# Antibody replacements against a DUF2795 domain-containing protein

The target is a DUF2795 domain-containing protein from the Terrabacteria group.

Target sequence: MDRLNETAGSFKPGELRKFTEGVSWPIGKDDLAAIMKQNGAPDGLVAKVQEADIDQFQDQNELMSKTGI

Starting antibody Fv, numbered sequentially along each chain: VH: QVQLKESGPGILQPSQTLSLTCSFSGFSLSKDVLGVSWIRQPSGKGLEWLAHIYRSDFKFYNPSLKSRLKISKDTSNNQVFLKITSVDTADTATYYCVQLGGRYWGQGTSVTVSS VL: DIVLTQSPGSLAVSLGQRATISCRASESAPGDFILDLHWYQQKPGQPPKLLIYRVSDRASGIPDRFSGSGSRTDFTLTINPVEADDVATYYCQQTQRTPHTFGAGTKLEIK

Folding the sequences together gives this model.
């Protein structure tokens, strides 16, 4: 049951910290998606980043709000 | 081994355009990797971030330089460029290109704007 | 702009003792996130060298006598024990929001 959260659900702060290692804010969504994929983010989360209706993310809070995590 | 190296004019006069080149080697700029930033340091003073560019061509600038900055890249030649228009003596500094994230720095290039 | 205030401006520490350098940010990261705050060492005539990234993570090849800690807006670089090779100026930097900013630096000397 806990694995159902990995596709598009909420993530712990430590998991988001891992996925965003190497990011400097703000960052464009294609660059953010690429870094997060490199850092092991689930494909569902990467897709939500790429599908967001903004071109760039200003900080971690915007990442959460625009992707629903 | 990753290396970045800056080149620039050394000496300029006020009102000229400063053109800087960052050449890097020892890593393939993968489609998933990194940007390059420009940071400067006046002699005996602190560090000032100027701009950075991602491989996706998103660009970010320090607003304190009032859009005098232009960053660009030539991916095929592993180069990043910075122009600073209308230079003044306050632009005298050592200029560094830096792998975004700060792990790799060039040696710096000294630029003097003399009146 | 996120202003980083370093203290002290300079300090002198005996070999083998502990040095503590403070960086205070004018703002925290949103929510429960950790501010993207980094520490650099710079020796004369050299570029800065990354020591610690994201508050507490040591960069590759940096000895464990360098450590970083902090929370919300108050951050610390600790060097313990101090060695002769540590004579340098130390800068904190944030990459949380543009413009990315640095502290004014802290000069460490051996007394």
């Amino acid at each position: 049951m806990d694995r159902l959260n990995e596709t598009a659900g909420s993530f712990k702060p430590g998991e988001l910290r891992k996925f965003t290692e190497g990011v400097s804010w703000p960052i464009g969504k294609d660059d953010l998606a690429a870094i997060m994929k490199q850092n092991g983010a689930p494909d569902g989360l990467v897709a939500k980043v790429q599908e967001a209706d903004i071109d760039q993310f200003q900080d971690q809070n915007e990442l959460m709000s625009k992707t629903g995590i | 081994q990753v290396q970045l190296k800056e080149s620039g004019p050394g000496i300029l006069q006020p009102s000229q355009t400063l053109s800087l080149t960052c050449s890097f080697s020892g890593f393939s700029l993968s489609k998933d990797v990194l940007g390059v930033s420009w940071i400067r340091q006046p002699s005996g003073k602190g560090l000032e971030w100027l701009a950075h560019i991602y491989r996706s061509d998103f660009k970010f600038y320090n607003p304190s330089l009032k859009s005098r900055l232009k960053i660009s890249k030539d991916t095929s030649n592993n180069q990043v460029f910075l122009k600073i228009t209308s230079v003044d003596t306050a632009d005298t500094a050592t200029y560094y290109c830096v792998q975004l994230g700060g792990r790799y720095w060039g040696q710096g290039t000294s630029v003097t704007v003399s009146s | 702009d996120i202003v980083l205030t370093q203290s002290p401006g300079s300090l002198a520490v005996s070999l083998g003792q502990r040095a503590t350098i403070s960086c205070r940010a004018s703002e925290s990261a949103p929510g429960d996130f950790i501010l993207d705050l980094h520490w650099y060492q710079q020796k004369p005539g050299q570029p800065p060298k990354l020591l610690i990234y994201r508050v507490s993570d040591r960069a590759s090849g940096i000895p464990d006598r360098f450590s970083g800690s902090g929370s919300r807006t108050d951050f610390t670089l600790t060097i313990n024990p101090v060695e002769a090779d540590d004579v340098a100026t130390y800068y904190c930097q944030q990459t949380q929001r543009t413009p990315h900013t640095f502290g004014a630096g802290t000069k460490l000397e051996i007394k």

All structures and changes in binding described here come from prediction, not experiment.

## Heavy F60Y + light D36E

This variant is predicted to be harmful relative to the start. It adds a hydroxyl in CDR-H2 and lengthens an acidic side chain in CDR-L1. Neither design settles into a reliable pose, so contacts cannot explain the difference. The start remains the running best.

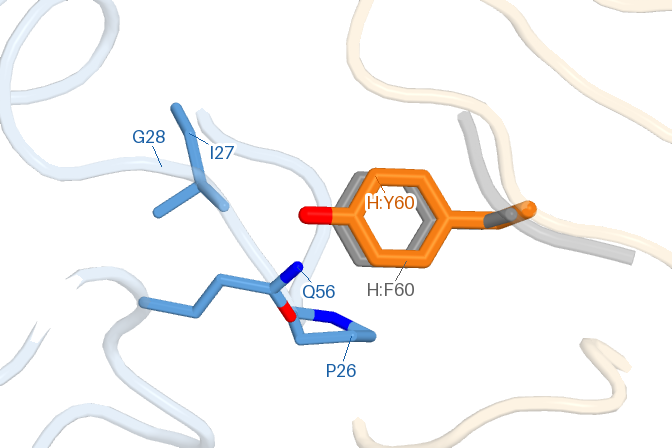
Heavy F60Y is shown near target P26, I27, G28 and Q56, with the old side chain gray, the new one orange and target residues blue. Each close-up shows one of several predicted models, with close polar atoms joined by dashes; the text follows the consensus of the predictions, so the two can differ.

## Heavy R55L + heavy F60Y + light D36E

This combination comes out far ahead in the prediction and becomes the running best. A defined pose appears: heavy Y60 rests on target P26 and hydrogen-bonds to target Q56, while light E36 hydrogen-bonds to target W25 and Q60.

Only heavy R55L, in CDR-H2, separates this variant from the previous one, so it makes the difference in this background. Yet the leucine merely grazes target D31. Removing a long, charged arginine may matter more than anything leucine adds.

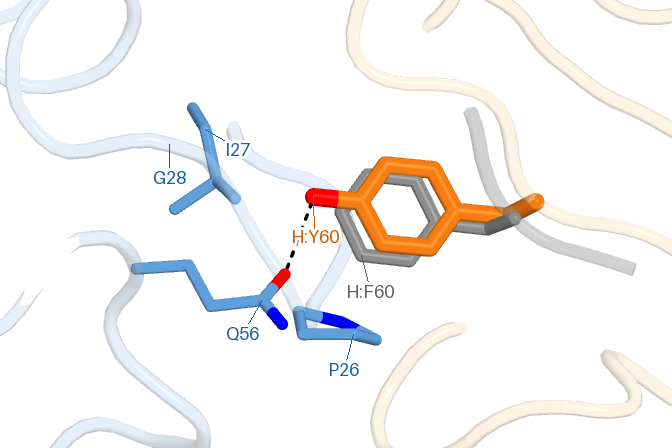
Heavy F60Y is shown with target P26, I27, G28 and Q56.

## Light D32S + light R54L

The pair is predicted to be strongly deleterious, and the pose becomes uncertain. Light D32 only brushes target N61 in the running best. Light R54, in CDR-L2, lies against helical target R17 despite their like charges, and hydrogen-bonds to that residue and to target T20. Leucine cannot make side-chain hydrogen bonds, which makes it the likelier cause.

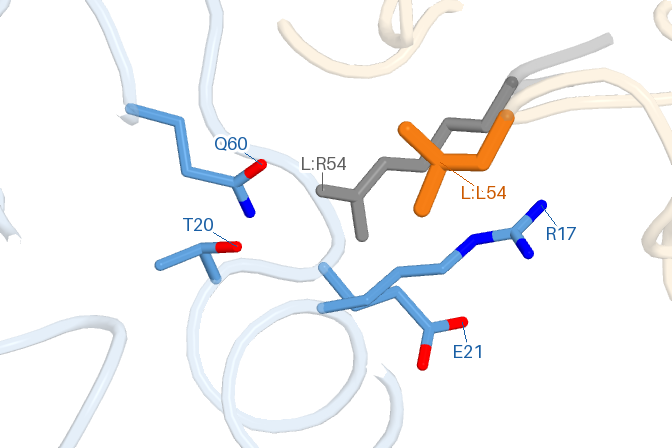
Light R54L is shown with target R17, T20, E21 and Q60.

## Heavy L100T + heavy G101D + light D32S

These replacements are predicted to be neutral and are not kept. Both CDR-H3 positions originally skim target G22 and S24. Now heavy T100 makes a backbone hydrogen bond with target S24 and heavy D101 packs against target G22, without a net gain. Light S32 still brushes target N61, and its tolerance here adds to the suspicion on light R54L.

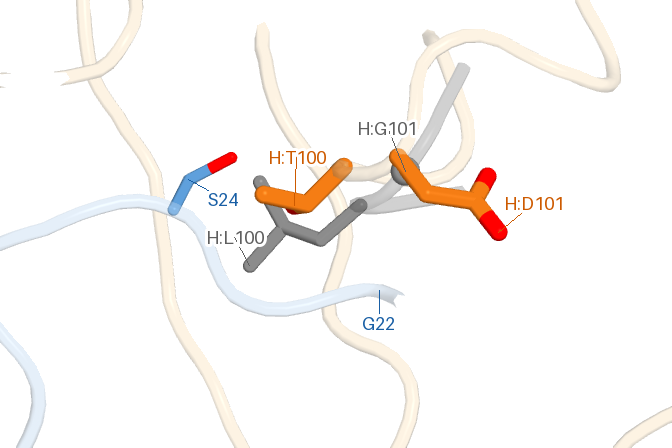
Heavy L100T + G101D is shown with target G22 and S24.

## Heavy Y60N + light E36D

Shortening both side chains is predicted to be harmless, and the running best stays. Heavy N60 loses the bond to target Q56 and most contact with target P26. Light D36 keeps the bond to target W25 but no longer reaches target Q60. Heavy F58 gains packing on target P26 and I27, perhaps compensating for the missing tyrosine.

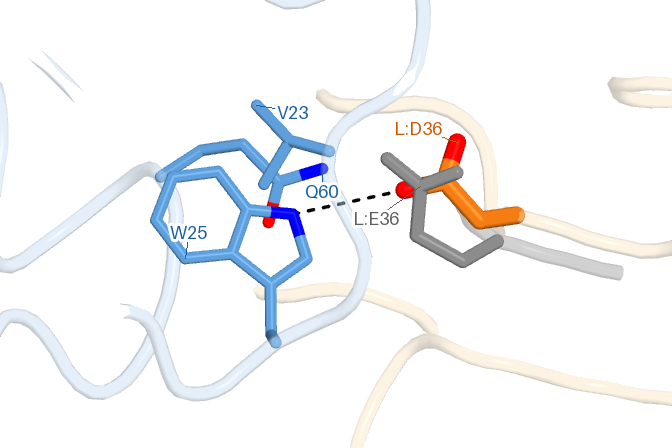
Light E36D is shown with target V23, W25 and Q60.

## Heavy S56A + light P30E + light D57E

The prediction puts this variant far behind, with no dependable pose. Alanine removes the CDR-H2 hydroxyl that hydrogen-bonds to target D31. Light P30 has no stable target contact but may shape CDR-L1, and lengthening light D57 could disturb its salt bridge with target R17. Any of the three could contribute.

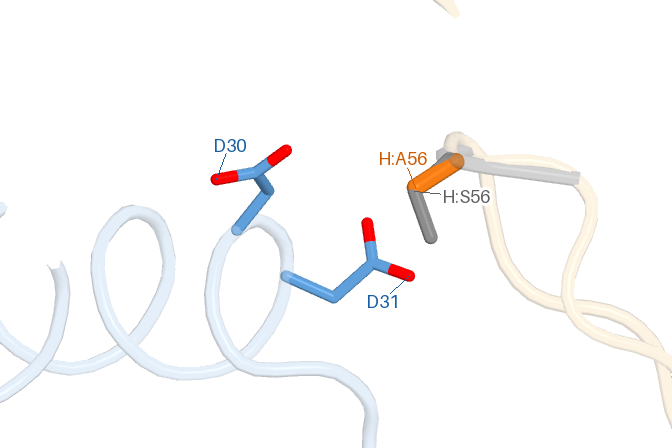
Heavy S56A is shown with target D30 and D31.

## Heavy Y54H + heavy Y60S + light D32P

Together these are predicted to destabilize the complex severely, leaving the pose unresolved. Heavy Y54, in CDR-H2, packs against target I27 and D31 and hydrogen-bonds to the target S24 backbone. Histidine offers less surface and reach, while serine at heavy 60 removes a second ring from the same target loop. Proline may also constrain CDR-L1.

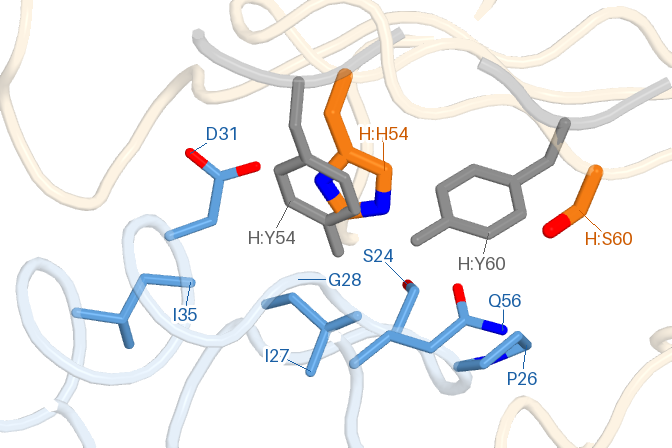
Heavy Y54H + Y60S is shown with target S24, P26, I27, G28, D31, I35 and Q56.

## Heavy Y54F + heavy F58W + heavy Y60D

A strongly harmful effect is predicted, again without a clear pose. Phenylalanine keeps the ring at heavy 54 but lacks its hydroxyl. Tryptophan adds bulk where heavy F58 meets target G28 and D55, and aspartate puts a charge where heavy Y60 covers target P26. Their individual effects cannot be separated.

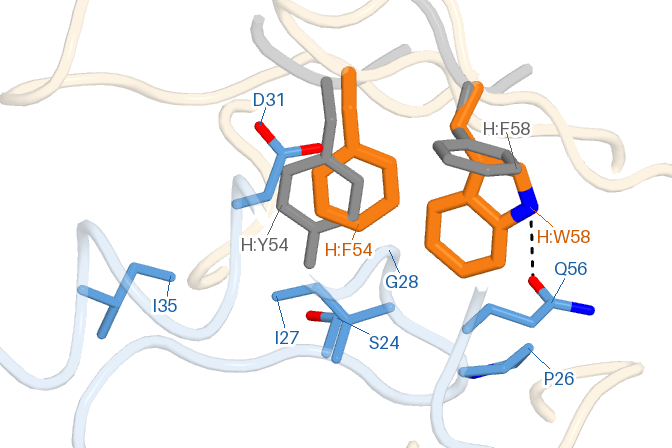
Heavy Y54F + F58W is shown with target S24, P26, I27, G28, D31, I35 and Q56.

## Light G31D + light H100N

This variant falls behind in the prediction. Light 31 only grazes target N61 with either residue. In CDR-L3, light H100 hydrogen-bonds to the target W25 backbone, whereas asparagine makes only faint contact with target S24 and W25. The shorter side chain may fail to reach its partner.

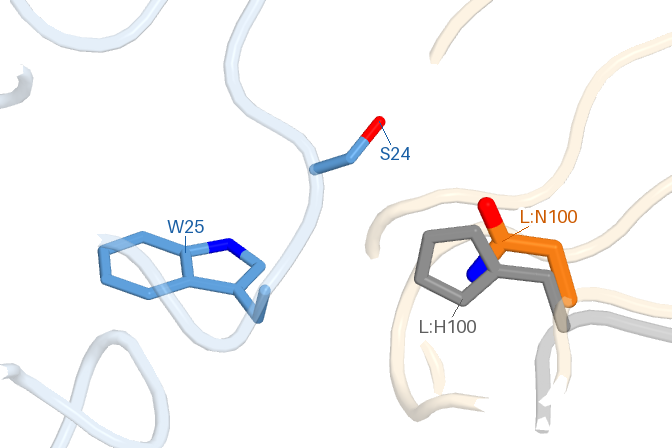
Light H100N is shown with target S24 and W25.

## Heavy Y54L + heavy Y60D

These replacements are predicted to be highly deleterious, and no reliable pose remains. Both tyrosines facing the target S24–G28 loop are removed. Leucine preserves hydrophobic character but cannot supply the hydroxyl bond, and aspartate seems a poor partner for the nonpolar ring of target P26.

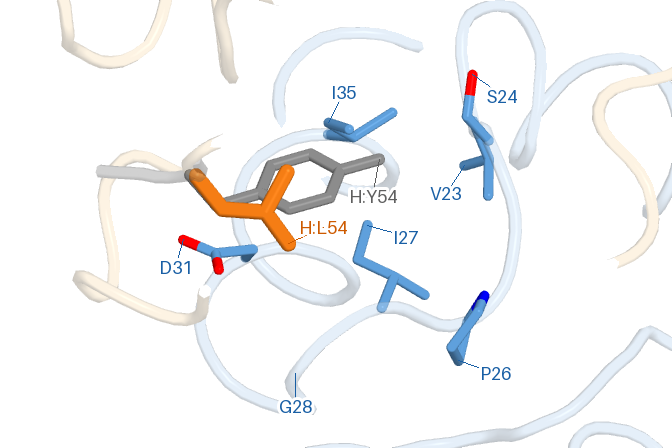
Heavy Y54L is laid onto the earlier design's pose, with target V23, S24, P26, I27, G28, D31 and I35.

## Heavy L34K + light G31N + light D32E

The trio is predicted to destabilize the complex. In CDR-H1, lysine gives up the hydrophobic contact between heavy L34 and target I35. Light E32 brings its negative charge close to target D59, while light N31 remains peripheral. Lost packing and repulsion plausibly outweigh new CDR-H1 contacts with target G22 and Q38.

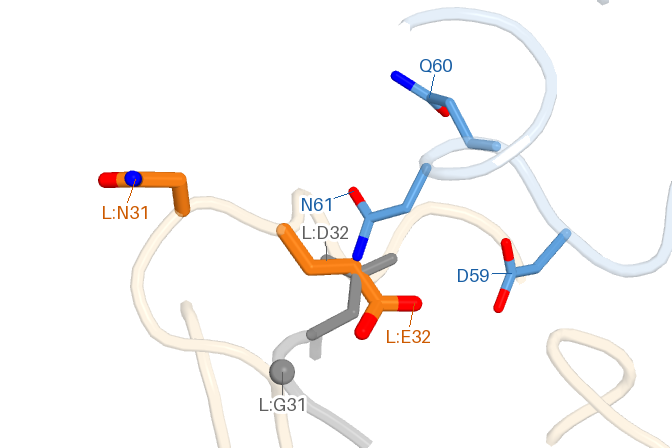
Light D32E + G31N is shown with target D59, Q60 and N61.

## Heavy F58N + light Q96W

This pair is predicted to be beneficial and becomes the running best. Heavy 58 trades packing on target G28 and D55 for a hydrogen bond to target D31, whose carboxylate suits an amide donor. In CDR-L3, light W96 loses glutamine's bond to target Q60 and only skims target W25 and Q58. Light F33 also gains contacts with target P13 and R17. The asparagine looks the likelier contributor, though it is not tested alone.

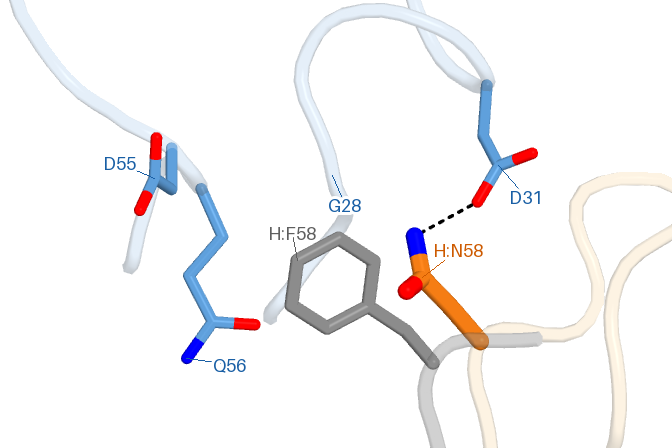
Heavy F58N is shown with target G28, D31, D55 and Q56.

## Light D32T + light E36M + light R97Y

The variant comes out far behind in the prediction, and its pose shifts. Light M36 packs on target G22 but lacks glutamate's hydrogen bond to target W25. Light Y97 presses against that tryptophan, which arginine only grazes, and light T32 brushes target R17. Meanwhile heavy Y54 loses target S24 and I27, and heavy Y60 leaves target P26. The new packing apparently comes at the expense of the heavy chain's grip.

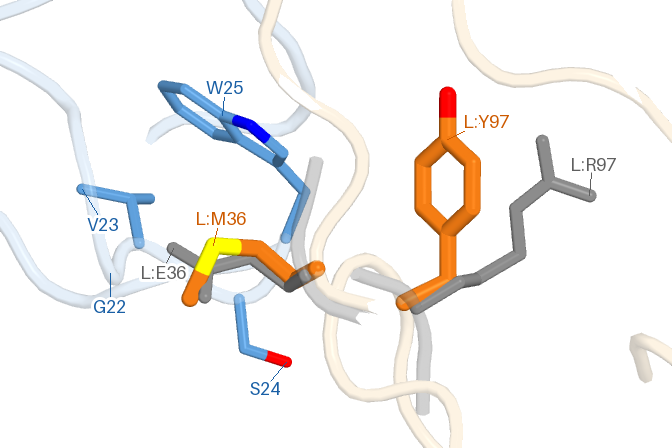
Light E36M + R97Y is shown with target G22, V23, S24 and W25, the old binder laid onto the new pose.

## Heavy Y54P + light H100F

Predicted to be very harmful, this pair leaves no trustworthy pose. Proline removes the tyrosine's ring and hydroxyl and may distort CDR-H2. Phenylalanine cannot reproduce histidine's bond to the target W25 backbone. Both chains thus give up a polar hold on the same loop.

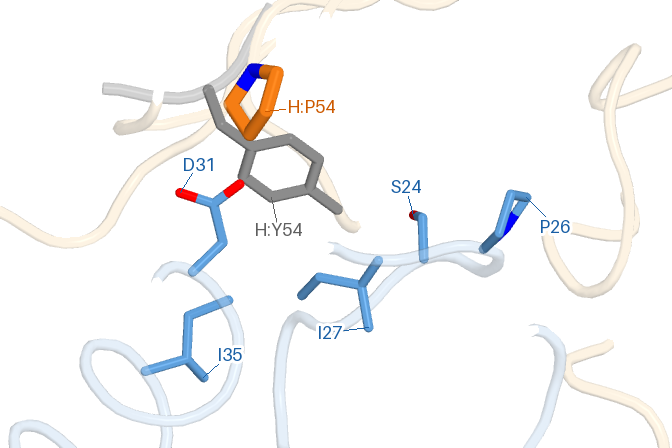
Heavy Y54P is laid onto the earlier design's pose, with target S24, P26, I27, D31 and I35.

## Light I34L + light W96Q

This variant is predicted to be helpful and takes over as the running best. Restored light Q96 hydrogen-bonds to target Q60 and pairs backbone to backbone with target W25. Light L34 only brushes target R17, giving up isoleucine's packing on target L16, R17 and Q60, but neighboring light F33 gains contact with target Q60. The benefit may come from the recovered bonds, a rearranged CDR-L1, or both.

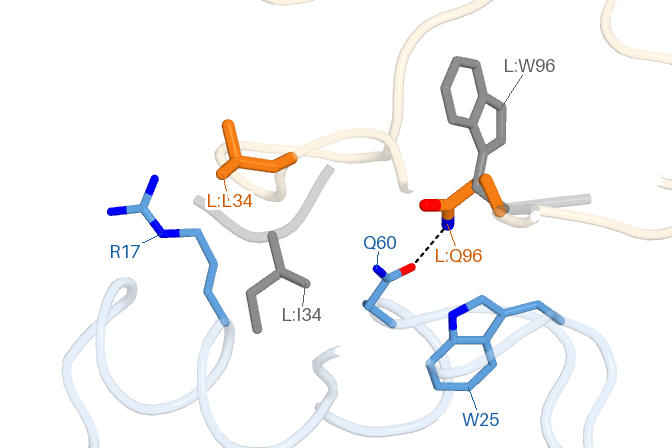
Light I34L + W96Q is shown with target R17, W25 and Q60, the old binder laid onto the new pose.

## Heavy V33P + heavy N58P + light R97S

The prediction has these replacements greatly destabilizing the complex. Heavy P33 gains packing on target A34, I35 and Q38, where valine has no lasting contact, and light S97 stays marginal beside target W25. Heavy P58, however, cannot donate a hydrogen bond to target D31. That loss, or strain from two prolines, may outweigh the added packing.

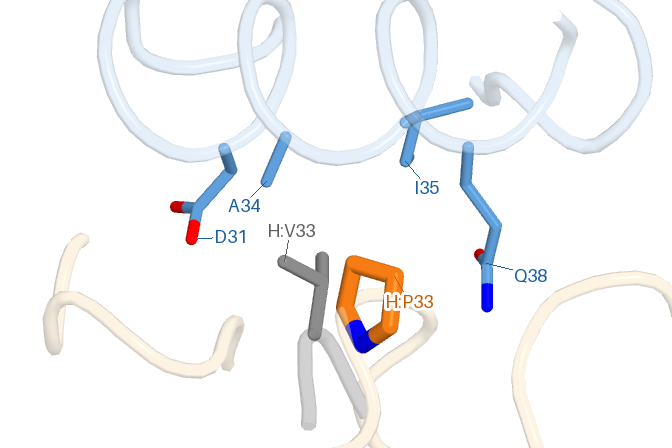
Heavy V33P is shown with target D31, A34, I35 and Q38.

## Heavy N58Y + light F33Y

This pair is predicted to be strongly deleterious. Heavy Y58 rests on target G28 instead of bonding to target D31. Light F33 nestles among target L16, R17, Q60 and M64, but tyrosine retains only the last-but-one of these, target Q60. Its hydroxyl may fit poorly beside the hydrophobic leucine and methionine, although either replacement could be responsible.

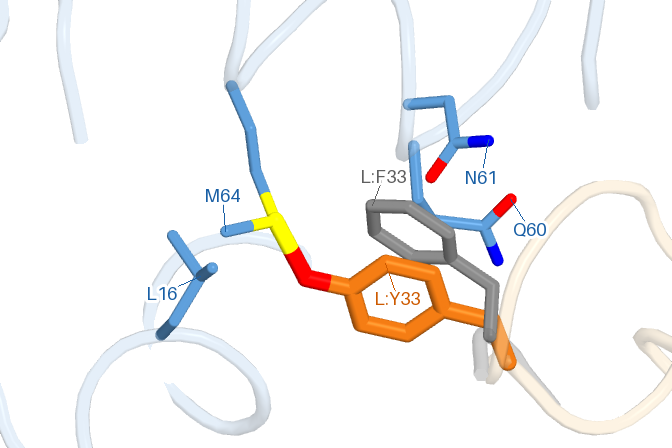
Light F33Y is shown with target L16, Q60, N61 and M64, the old binder laid onto the new pose.

## The resulting design

The overall best carries heavy R55L + F58N + F60Y and light I34L + D36E. It comes out far ahead of the start in the prediction, with a confidently modelled interface.

Final sequence: VH: QVQLKESGPGILQPSQTLSLTCSFSGFSLSKDVLGVSWIRQPSGKGLEWLAHIYLSDNKYYNPSLKSRLKISKDTSNNQVFLKITSVDTADTATYYCVQLGGRYWGQGTSVTVSS VL: DIVLTQSPGSLAVSLGQRATISCRASESAPGDFLLELHWYQQKPGQPPKLLIYRVSDRASGIPDRFSGSGSRTDFTLTINPVEADDVATYYCQQTQRTPHTFGAGTKLEIK

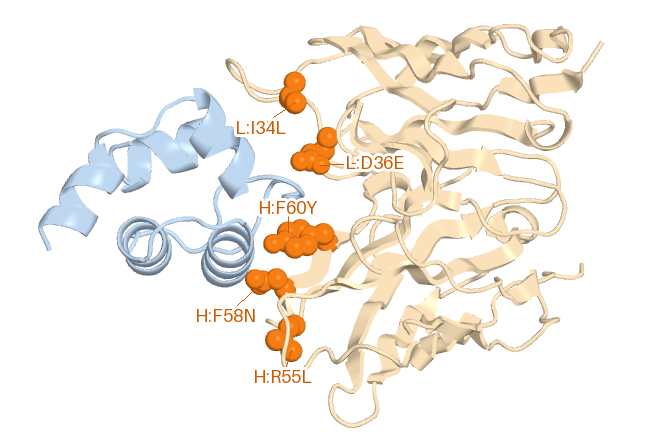
The final complex is shown with the target pale blue, the binder pale orange and side chains that differ from the start as orange spheres.

## What this target wants

The predictions favor holding the target's G22–G28 loop from both chains. Heavy Y54 packs on target I27 and D31, and every variant replacing it fares much worse, though always alongside other replacements. Small polar donors, heavy S56 and N58, suit target D31. Heavy Y60 covers target P26 and bonds to target G28 and Q56, although asparagine is tolerated in one combination. At heavy 55, leucine is favored over arginine.

On the light chain, the models favor phenylalanine at 33 against the helical patch around target L16 and M64. Polar side chains suit the neighboring sites: light E36 bonds to the target G22 backbone, light R54 forms a salt bridge with target E21, light Q96 bonds to target Q60, and light H100 to target S24. CDR-L3 also pairs with the target W25 backbone.

The predictions argue against trading these polar groups for hydrophobic ones, putting proline in CDR-H2, or extending an acidic side chain toward target D59. Added packing does not reliably make up for a lost hydrogen bond.